# Substitutions in a minibinder against a bacterial TfoX N-terminal domain-containing protein

The target was a bacterial TfoX N-terminal domain-containing protein.

Target sequence: MKRRKGCTEQKMFGGVCFMINGNMCVGPWKGSLIVRLAKEDHEKTQSLPHAKPMDITGRVMKGWARIEPAGISDDDDLKTWIDRAAKHARSLPAK

Starting binder sequence: SEEEMRALRRLMRRLFAAYDVTERLKRIVRGDRRAVRALERLQEEIEKAVYAAAGELEELEEQQ

This is the structural model for those sequences.
Amino acid sequence: MKRRKGCTEQKMFGGVCFMINGNMCVGPWKGSLIVRLAKEDHEKTQSLPHAKPMDITGRVMKGWARIEPAGISDDDDLKTWIDRAAKHARSLPAK
Amino acid sequence: SEEEMRALRRLMRRLFAAYDVTERLKRIVRGDRRAVRALERLQEEIEKAVYAAAGELEELEEQQ
Repeated sequence: MKRRKGCTEQKMFGGVCFMINGNMCVGPWKGSLIVRLAKEDHEKTQSLPHAKPMDITGRVMKGWARIEPAGISDDDDLKTWIDRAAKHARSLPAK
Repeated sequence: SEEEMRALRRLMRRLFAAYDVTERLKRIVRGDRRAVRALERLQEEIEKAVYAAAGELEELEEQQ
């Protein structure tokens, strides 16, 4: 996916999971993209098209989102989501 | 606690490794649909566990 300073690629789940400085950034789930974003942005994120709560764990993970396939079918839309998640991950302390 | 955070990171690494093993096993047993479906069910649980662990790690780190 993206080659950025501090970024590592981890293969998992039939797709690619990206870690930045040891923090999960994006990951796959059954054709959807899982993104980790700031908790304070949770409601803003949920107002965006194709963004659903990340709740596959049995509870809603505040700040995280599950982006339906329709929201990432366009490469520019996919890049936008990855860039948002990467910005958040880089703002976190390194692991 | 720092110990809990280290344990969660270790768990995540081991779950990633387990997923990779299941991918290899699926290729080996690909002609046995029952075995493949069982491995796929296991993979789904591994995925859920990774995301759950990441969420718990996030919560613990915010307490620091």

All structures and effects described here came from computation, and none was measured in an experiment.

## 1. D20S and E58I

For the D20S and E58I variant, the predicted strength of binding shrank sharply. Binder Glu58, on helix 2, had formed a salt bridge with target Arg36, hydrogen-bonded to Trp64 and rested against Lys39, whereas binder Asp20 had only grazed target Lys11. Isoleucine can make neither polar bond, a plausible cause, but the candidate could not be placed reliably on the target. The starting design remained the incumbent, the best design so far.

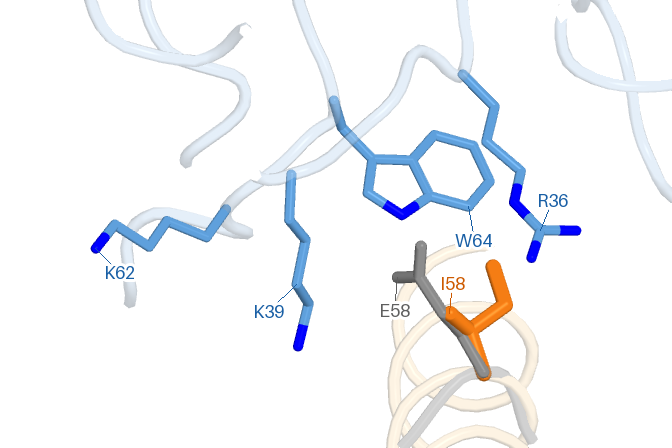
E58I is shown with the old side chain in gray, the new one in orange, and target Arg36, Lys39, Lys62 and Trp64 in blue. Throughout, dashed lines are the polar contacts of just the one model drawn; the text counts only contacts that most of the models share.

## 2. R9Q and A54R

With R9Q and A54R introduced, the modelled affinity for the target fell, and both were discarded. Binder Ala54 had sat against target Trp64, while the arginine lay against target Met24. Binder position 9 lost a faint contact with target Lys95, and binder Tyr19 lost its hydrogen bonds to the target backbone. A long, charged residue may have suited the hydrophobic surroundings of position 54 poorly.

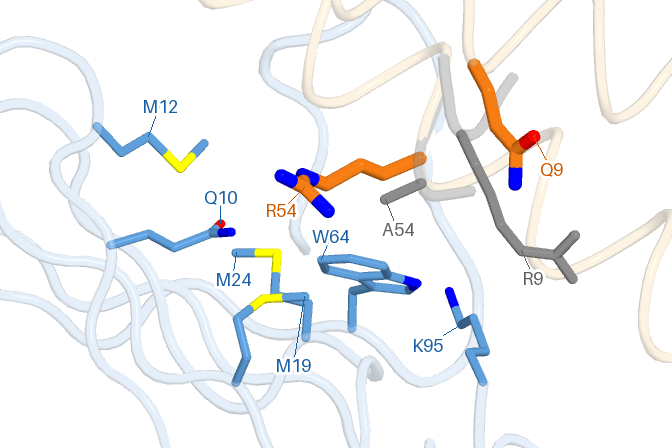
A54R and R9Q are shown with target Gln10, Met12, Met19, Met24, Trp64 and Lys95.

## 3. F16M and R27K

In the computational screen, F16M with R27K was predicted to strengthen binding, and this candidate became the incumbent. On helix 1, binder Phe16 had touched target Met12, whereas Met16 reached both that residue and target Phe13. Binder position 27 made no lasting contact before or after. The flexible methionine may have fitted the hydrophobic surface better, though the two substitutions were not separated.

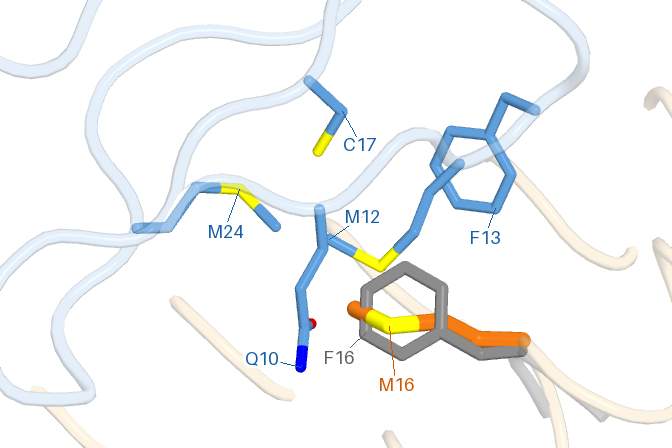
F16M is shown with target Gln10, Met12, Phe13, Cys17 and Met24.

## 4. E47M

For the E47M variant, the computed strength of binding grew, and the substitution was carried forward. Binder Glu47 had lain against target Phe13 and Trp29 without a salt bridge. Met47 kept Trp29 and exchanged Phe13 for target Cys17 and Pro28, while binder Met16 left Phe13 for target Cys17 and Met19. Removing an unpaired charge from a nonpolar patch probably helped.

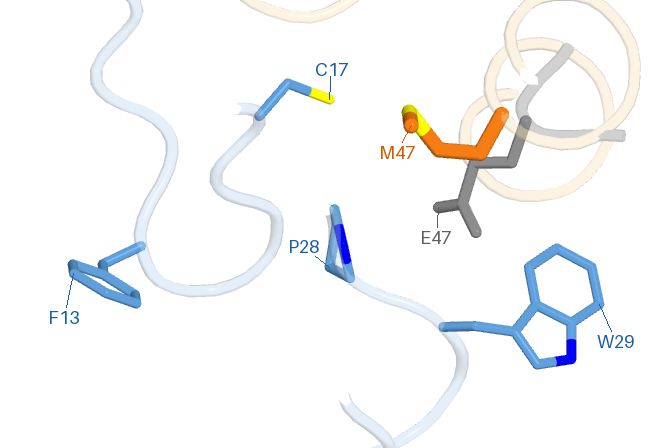
E47M is shown with target Phe13, Cys17, Pro28 and Trp29.

## 5. E44D and M47W

With E44D and M47W introduced, the predicted affinity rose, and both entered the incumbent. Binder Trp47 covered target Phe18, Gly27, Pro28 and Trp29, and binder Met12 and Met16 gained hydrophobic contacts. The shorter binder Asp44 packed less against target Lys30 but preserved the salt bridge. The broad indole ring plausibly filled the patch more fully than methionine, although this candidate alone could not apportion the credit.

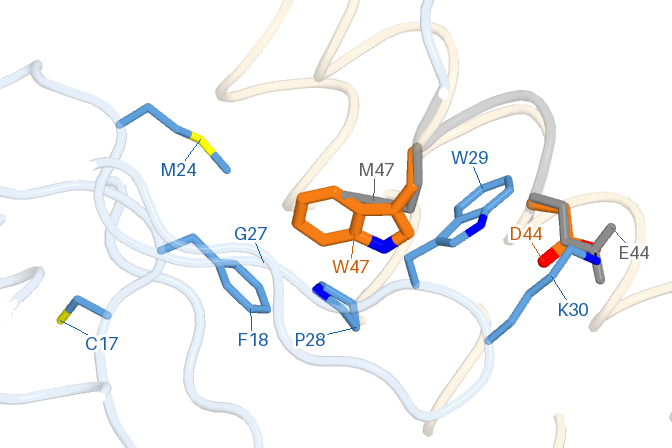
M47W and E44D are shown with target residues including Phe18, Gly27, Pro28, Trp29 and Lys30.

## 6. A17H and E58I

A17H with E58I was predicted to weaken binding, and neither was kept. Binder position 17 had no stable partner in either form. Binder Ile58 still lay against target Arg36 and Trp64, but without the glutamate's salt bridge and hydrogen bond. This suggested that nonpolar contact could not replace those bonds.

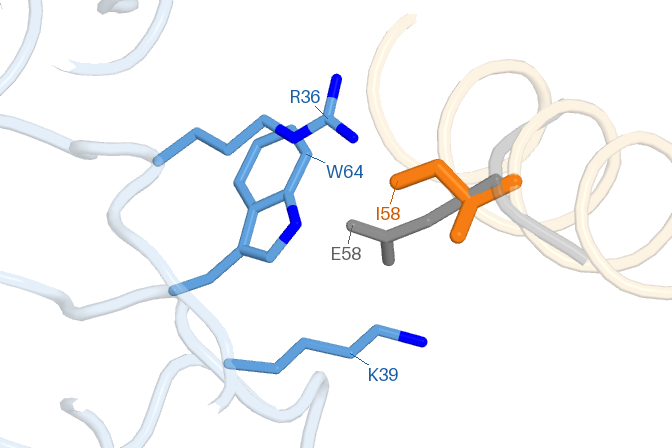
E58I is shown with target Arg36, Lys39 and Trp64.

## 7. K27Q and E61F

For the K27Q and E61F variant, the expected strength of binding shrank greatly, so the incumbent stood. Binder Gln27 removed a positive charge near target Lys11, which should have eased repulsion. Binder Phe61, however, gave up the salt bridge from Glu61 to target Lys95 and found no steady partner. That loss seemed the likelier cause, and binder Met12 and Met16 also parted from target Met24.

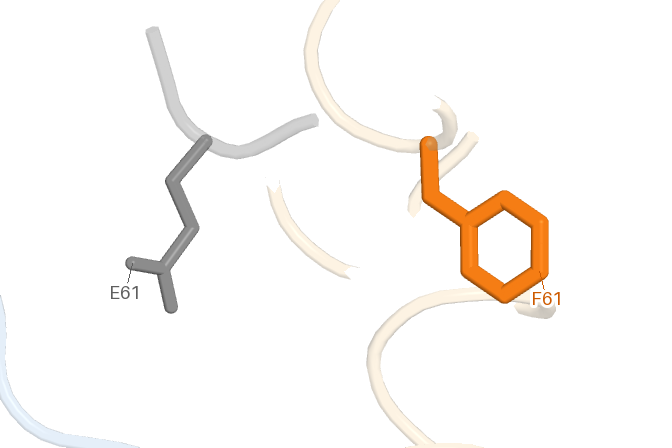
E61F is shown with the old binder laid onto the new pose and no target residue near enough to draw.

## 8. D44F and A54M

With D44F and A54M introduced, the computed affinity fell steeply, and the pair was rejected. Binder Phe44 touched target Trp29 and Lys30 but could not pair with the lysine's charge. Binder Met54 added target Met24 to the alanine's contact with Trp64, while binder Met12 lost target Met19 and Met24. The missing salt bridge, crowding at binder position 54, or both could have been responsible.

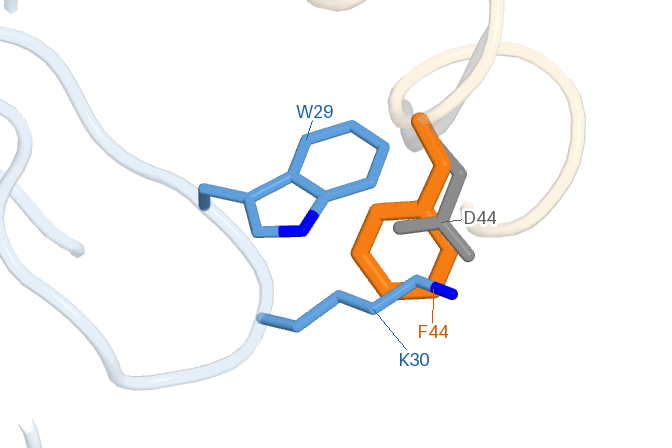
D44F is shown with target Trp29 and Lys30.

## 9. D44E

In the screen, D44E was predicted to leave binding essentially unchanged, and the binder kept Asp44. Either acid touched target Trp29 and bridged to Lys30, so length seemed to matter little. Because this reversed one substitution from candidate 5, it pointed to M47W as the source of that gain.

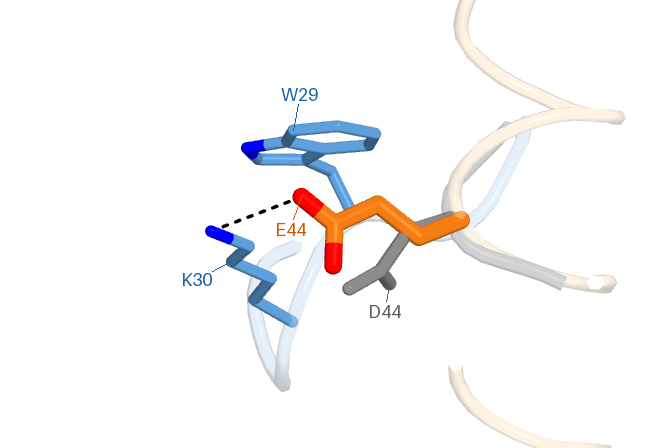
D44E is shown with target Trp29 and Lys30.

## 10. Y51D and A52H

For the Y51D and A52H variant, the predicted strength of binding shrank drastically, and both were dropped. Binder Tyr51 had nestled among target Met24, Gly27, Ile34, Met54 and Trp64 and hydrogen-bonded to the Pro28 backbone. Binder Ala52 had merely brushed target Thr57. No trustworthy bound arrangement emerged, but putting a small, charged aspartate into that hydrophobic pocket was the probable cause.

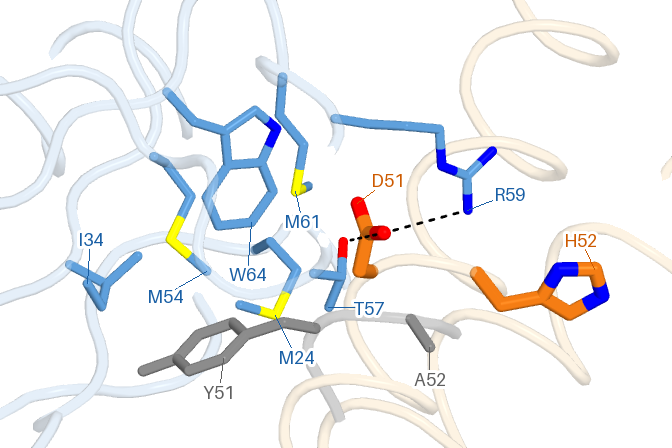
Y51D and A52H are shown with target residues including Met24, Ile34, Met54, Thr57 and Trp64.

## 11. D44S and E58A

With D44S and E58A introduced, the modelled affinity fell, leaving the incumbent in place. Binder Ser44 still touched target Trp29 but had no bridge to Lys30, and binder Ala58 scarcely reached target Arg36. Two salt bridges disappeared together, so their separate costs could not be read from this candidate.

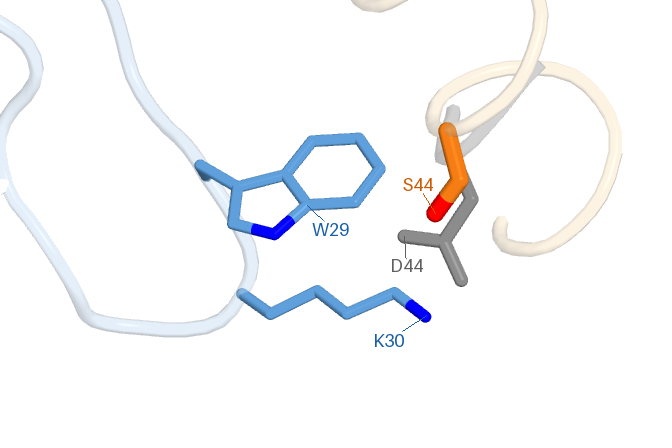
D44S is shown with target Trp29 and Lys30.

## 12. K48M and A52Y

K48M with A52Y was predicted to leave binding about the same, and neither was adopted. Binder Met48 retained the lysine's contact with target Trp29 and added Ile56. Binder Tyr52 leaned on target Thr57 and hydrogen-bonded to its backbone. The contacts did not explain why these additions brought no clear benefit.

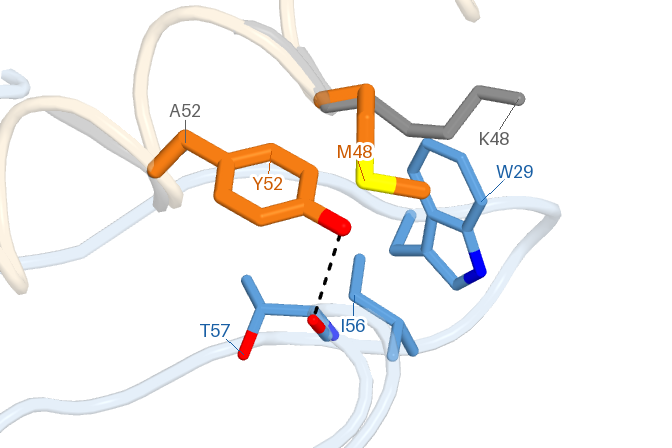
K48M and A52Y are shown with target Trp29, Ile56 and Thr57.

## 13. M12L and D20R

For the M12L and D20R variant, the computed strength of binding persisted, and the incumbent was retained. Binder Arg20 formed a salt bridge with target Glu9, which the aspartate had only skimmed, and also touched target Gln10. Binder Leu12 kept target Met19 but lost Met24. A polar gain may have offset a loss of packing, or both may have mattered little.

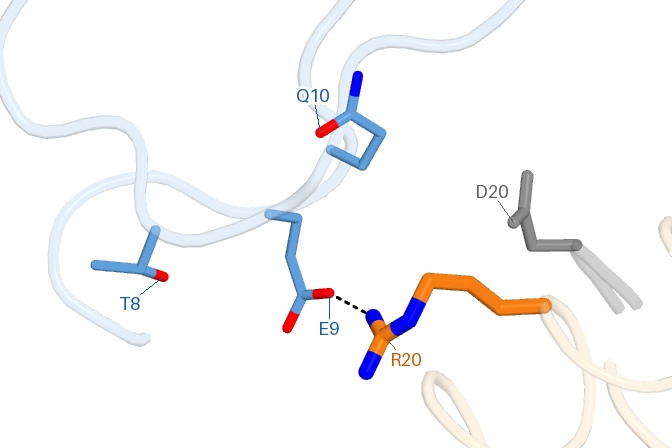
D20R is shown with target Thr8, Glu9 and Gln10.

## 14. A17N and K48Y

With A17N and K48Y introduced, the predicted affinity held steady, and neither was carried forward. Binder position 17 still lacked a partner, while binder Tyr48 extended beyond target Trp29 to Ile56 and Thr57. Elsewhere, the bridge from binder Glu61 to target Lys95 vanished. New contacts may have compensated, or that bridge mattered less than candidate 7 had suggested.

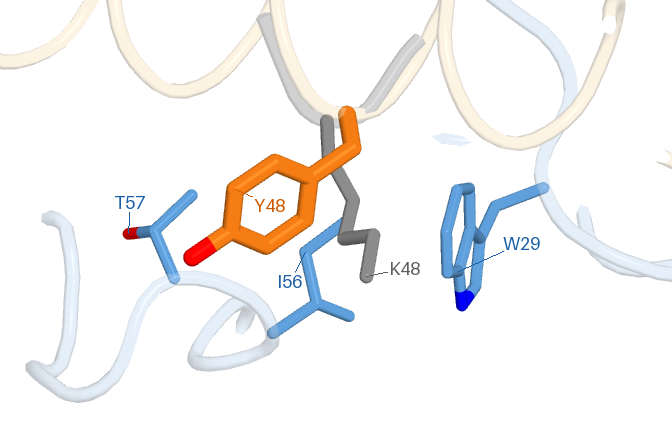
K48Y is shown with target Trp29, Ile56 and Thr57.

## 15. W47E and E58A

In the screen, W47E with E58A was predicted to weaken binding severely, and the candidate was set aside. Binder Glu47 touched target Phe13 and Trp29, abandoning the tryptophan's contacts with Phe18, Gly27 and Pro28. Binder Ala58 lost the glutamate's polar bonds, and the whole binder shifted on the target. The drop exceeded that of candidate 11, which also carried E58A, implicating the return of charge to the nonpolar patch.

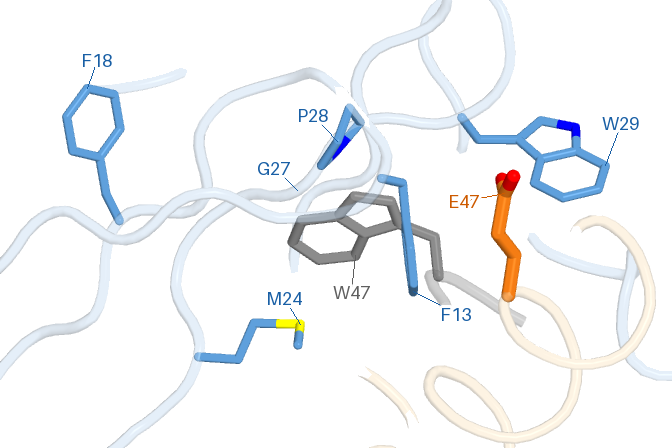
W47E is shown with target Phe13, Phe18, Met24, Gly27, Pro28 and Trp29.

## 16. E58A

For the E58A variant, the modelled strength of binding shrank, so the binder kept Glu58. Alanine forfeited the salt bridge to target Arg36, the hydrogen bond to Trp64 and the contact with Lys39. This single substitution showed that Glu58 contributed in its own right. Its milder effect also supported a further cost from W47E in candidate 15.

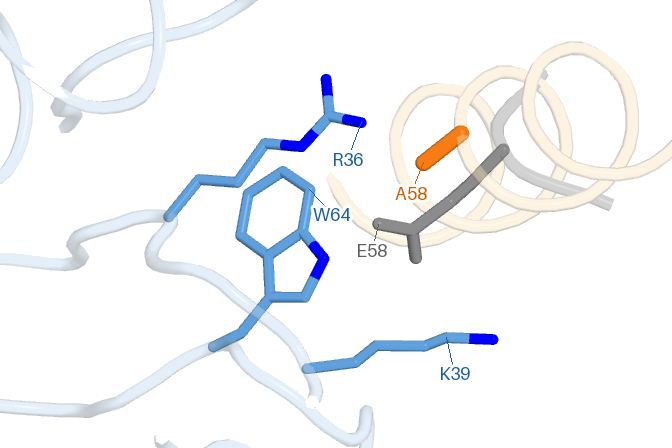
E58A is shown with target Arg36, Lys39 and Trp64.

## 17. K48E

With K48E introduced, the expected affinity held steady, and the binder retained Lys48. Both side chains rested on target Trp29 despite their opposite charges. As methionine and tyrosine had also been tolerated, this contact apparently demanded no particular chemistry.

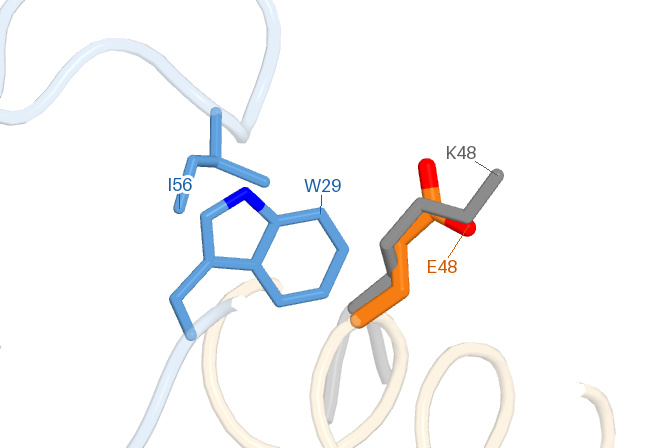
K48E is shown with target Trp29 and Ile56.

## 18. E59Q and E61K

E59Q with E61K was predicted to weaken binding greatly, and both were rejected. Binder Gln59 lost the glutamate's salt bridge to target Arg59. Binder Lys61 traded the bridge to target Lys95 for hydrogen bonds to that residue's backbone and to target Asn23, and binder Met12 lost its hydrophobic contacts. Making the binder more positive beside basic target residues probably hurt, though neither substitution was tested alone.

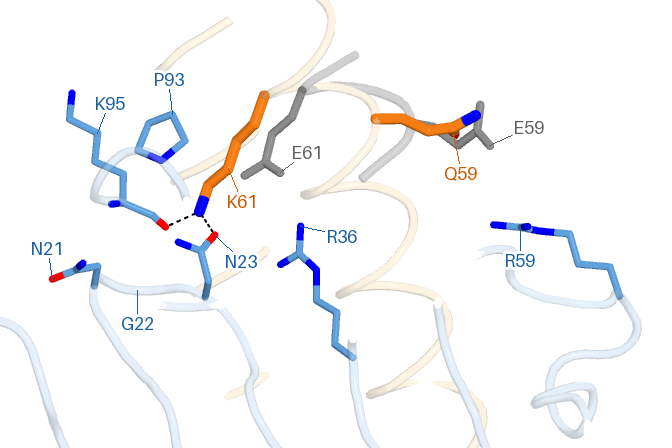
E61K and E59Q are shown with target residues including Asn23, Arg36, Arg59 and Lys95.

## The final design and what the predictions favored

The best design was candidate 5, which differed from the start by F16M, R27K, E44D and E47W and was predicted to bind far more strongly, with a confidently modelled interface.

Final binder sequence: SEEEMRALRRLMRRLMAAYDVTERLKKIVRGDRRAVRALERLQDEIWKAVYAAAGELEELEEQQ

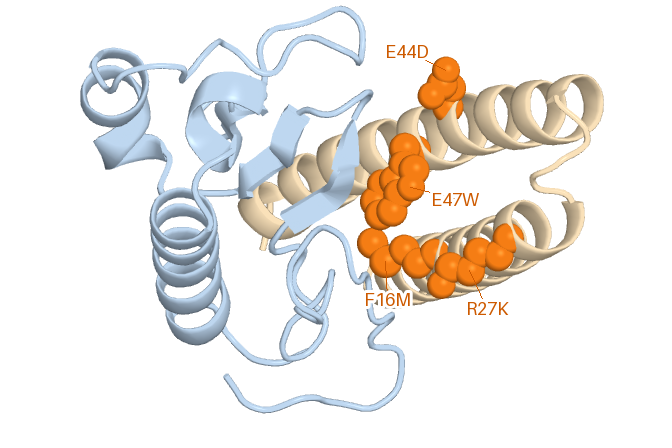
The final complex is shown with the target in pale blue, the binder in pale orange, and the side chains that differ from the start as orange spheres.

The predictions favored an aromatic core on binder helix 2. At position 47, tryptophan surpassed methionine, which surpassed glutamate, against the patch around target Pro28 and Trp29. Binder Tyr51 appeared to anchor the neighboring hydrophobic pocket. On helix 1, binder Met12 and Met16 extended this surface over target Met19 and Met24, although their individual contributions were not isolated.

Around that core, the predictions favored acids facing the target's basic residues. The clearest case was binder Glu58 at target Arg36 and Trp64. Paired substitutions also supported aspartate or glutamate at binder position 44 for target Lys30, and binder Glu59 and Glu61 for target Arg59 and Lys95.

Binder position 48 tolerated varied side chains, and extra contact with target Ile56 and Thr57 brought no clear predicted gain. The computed results argued against placing a negative charge at binder position 47 or 51, removing the acids at 44, 58, 59 and 61, and, more tentatively, enlarging binder Ala54.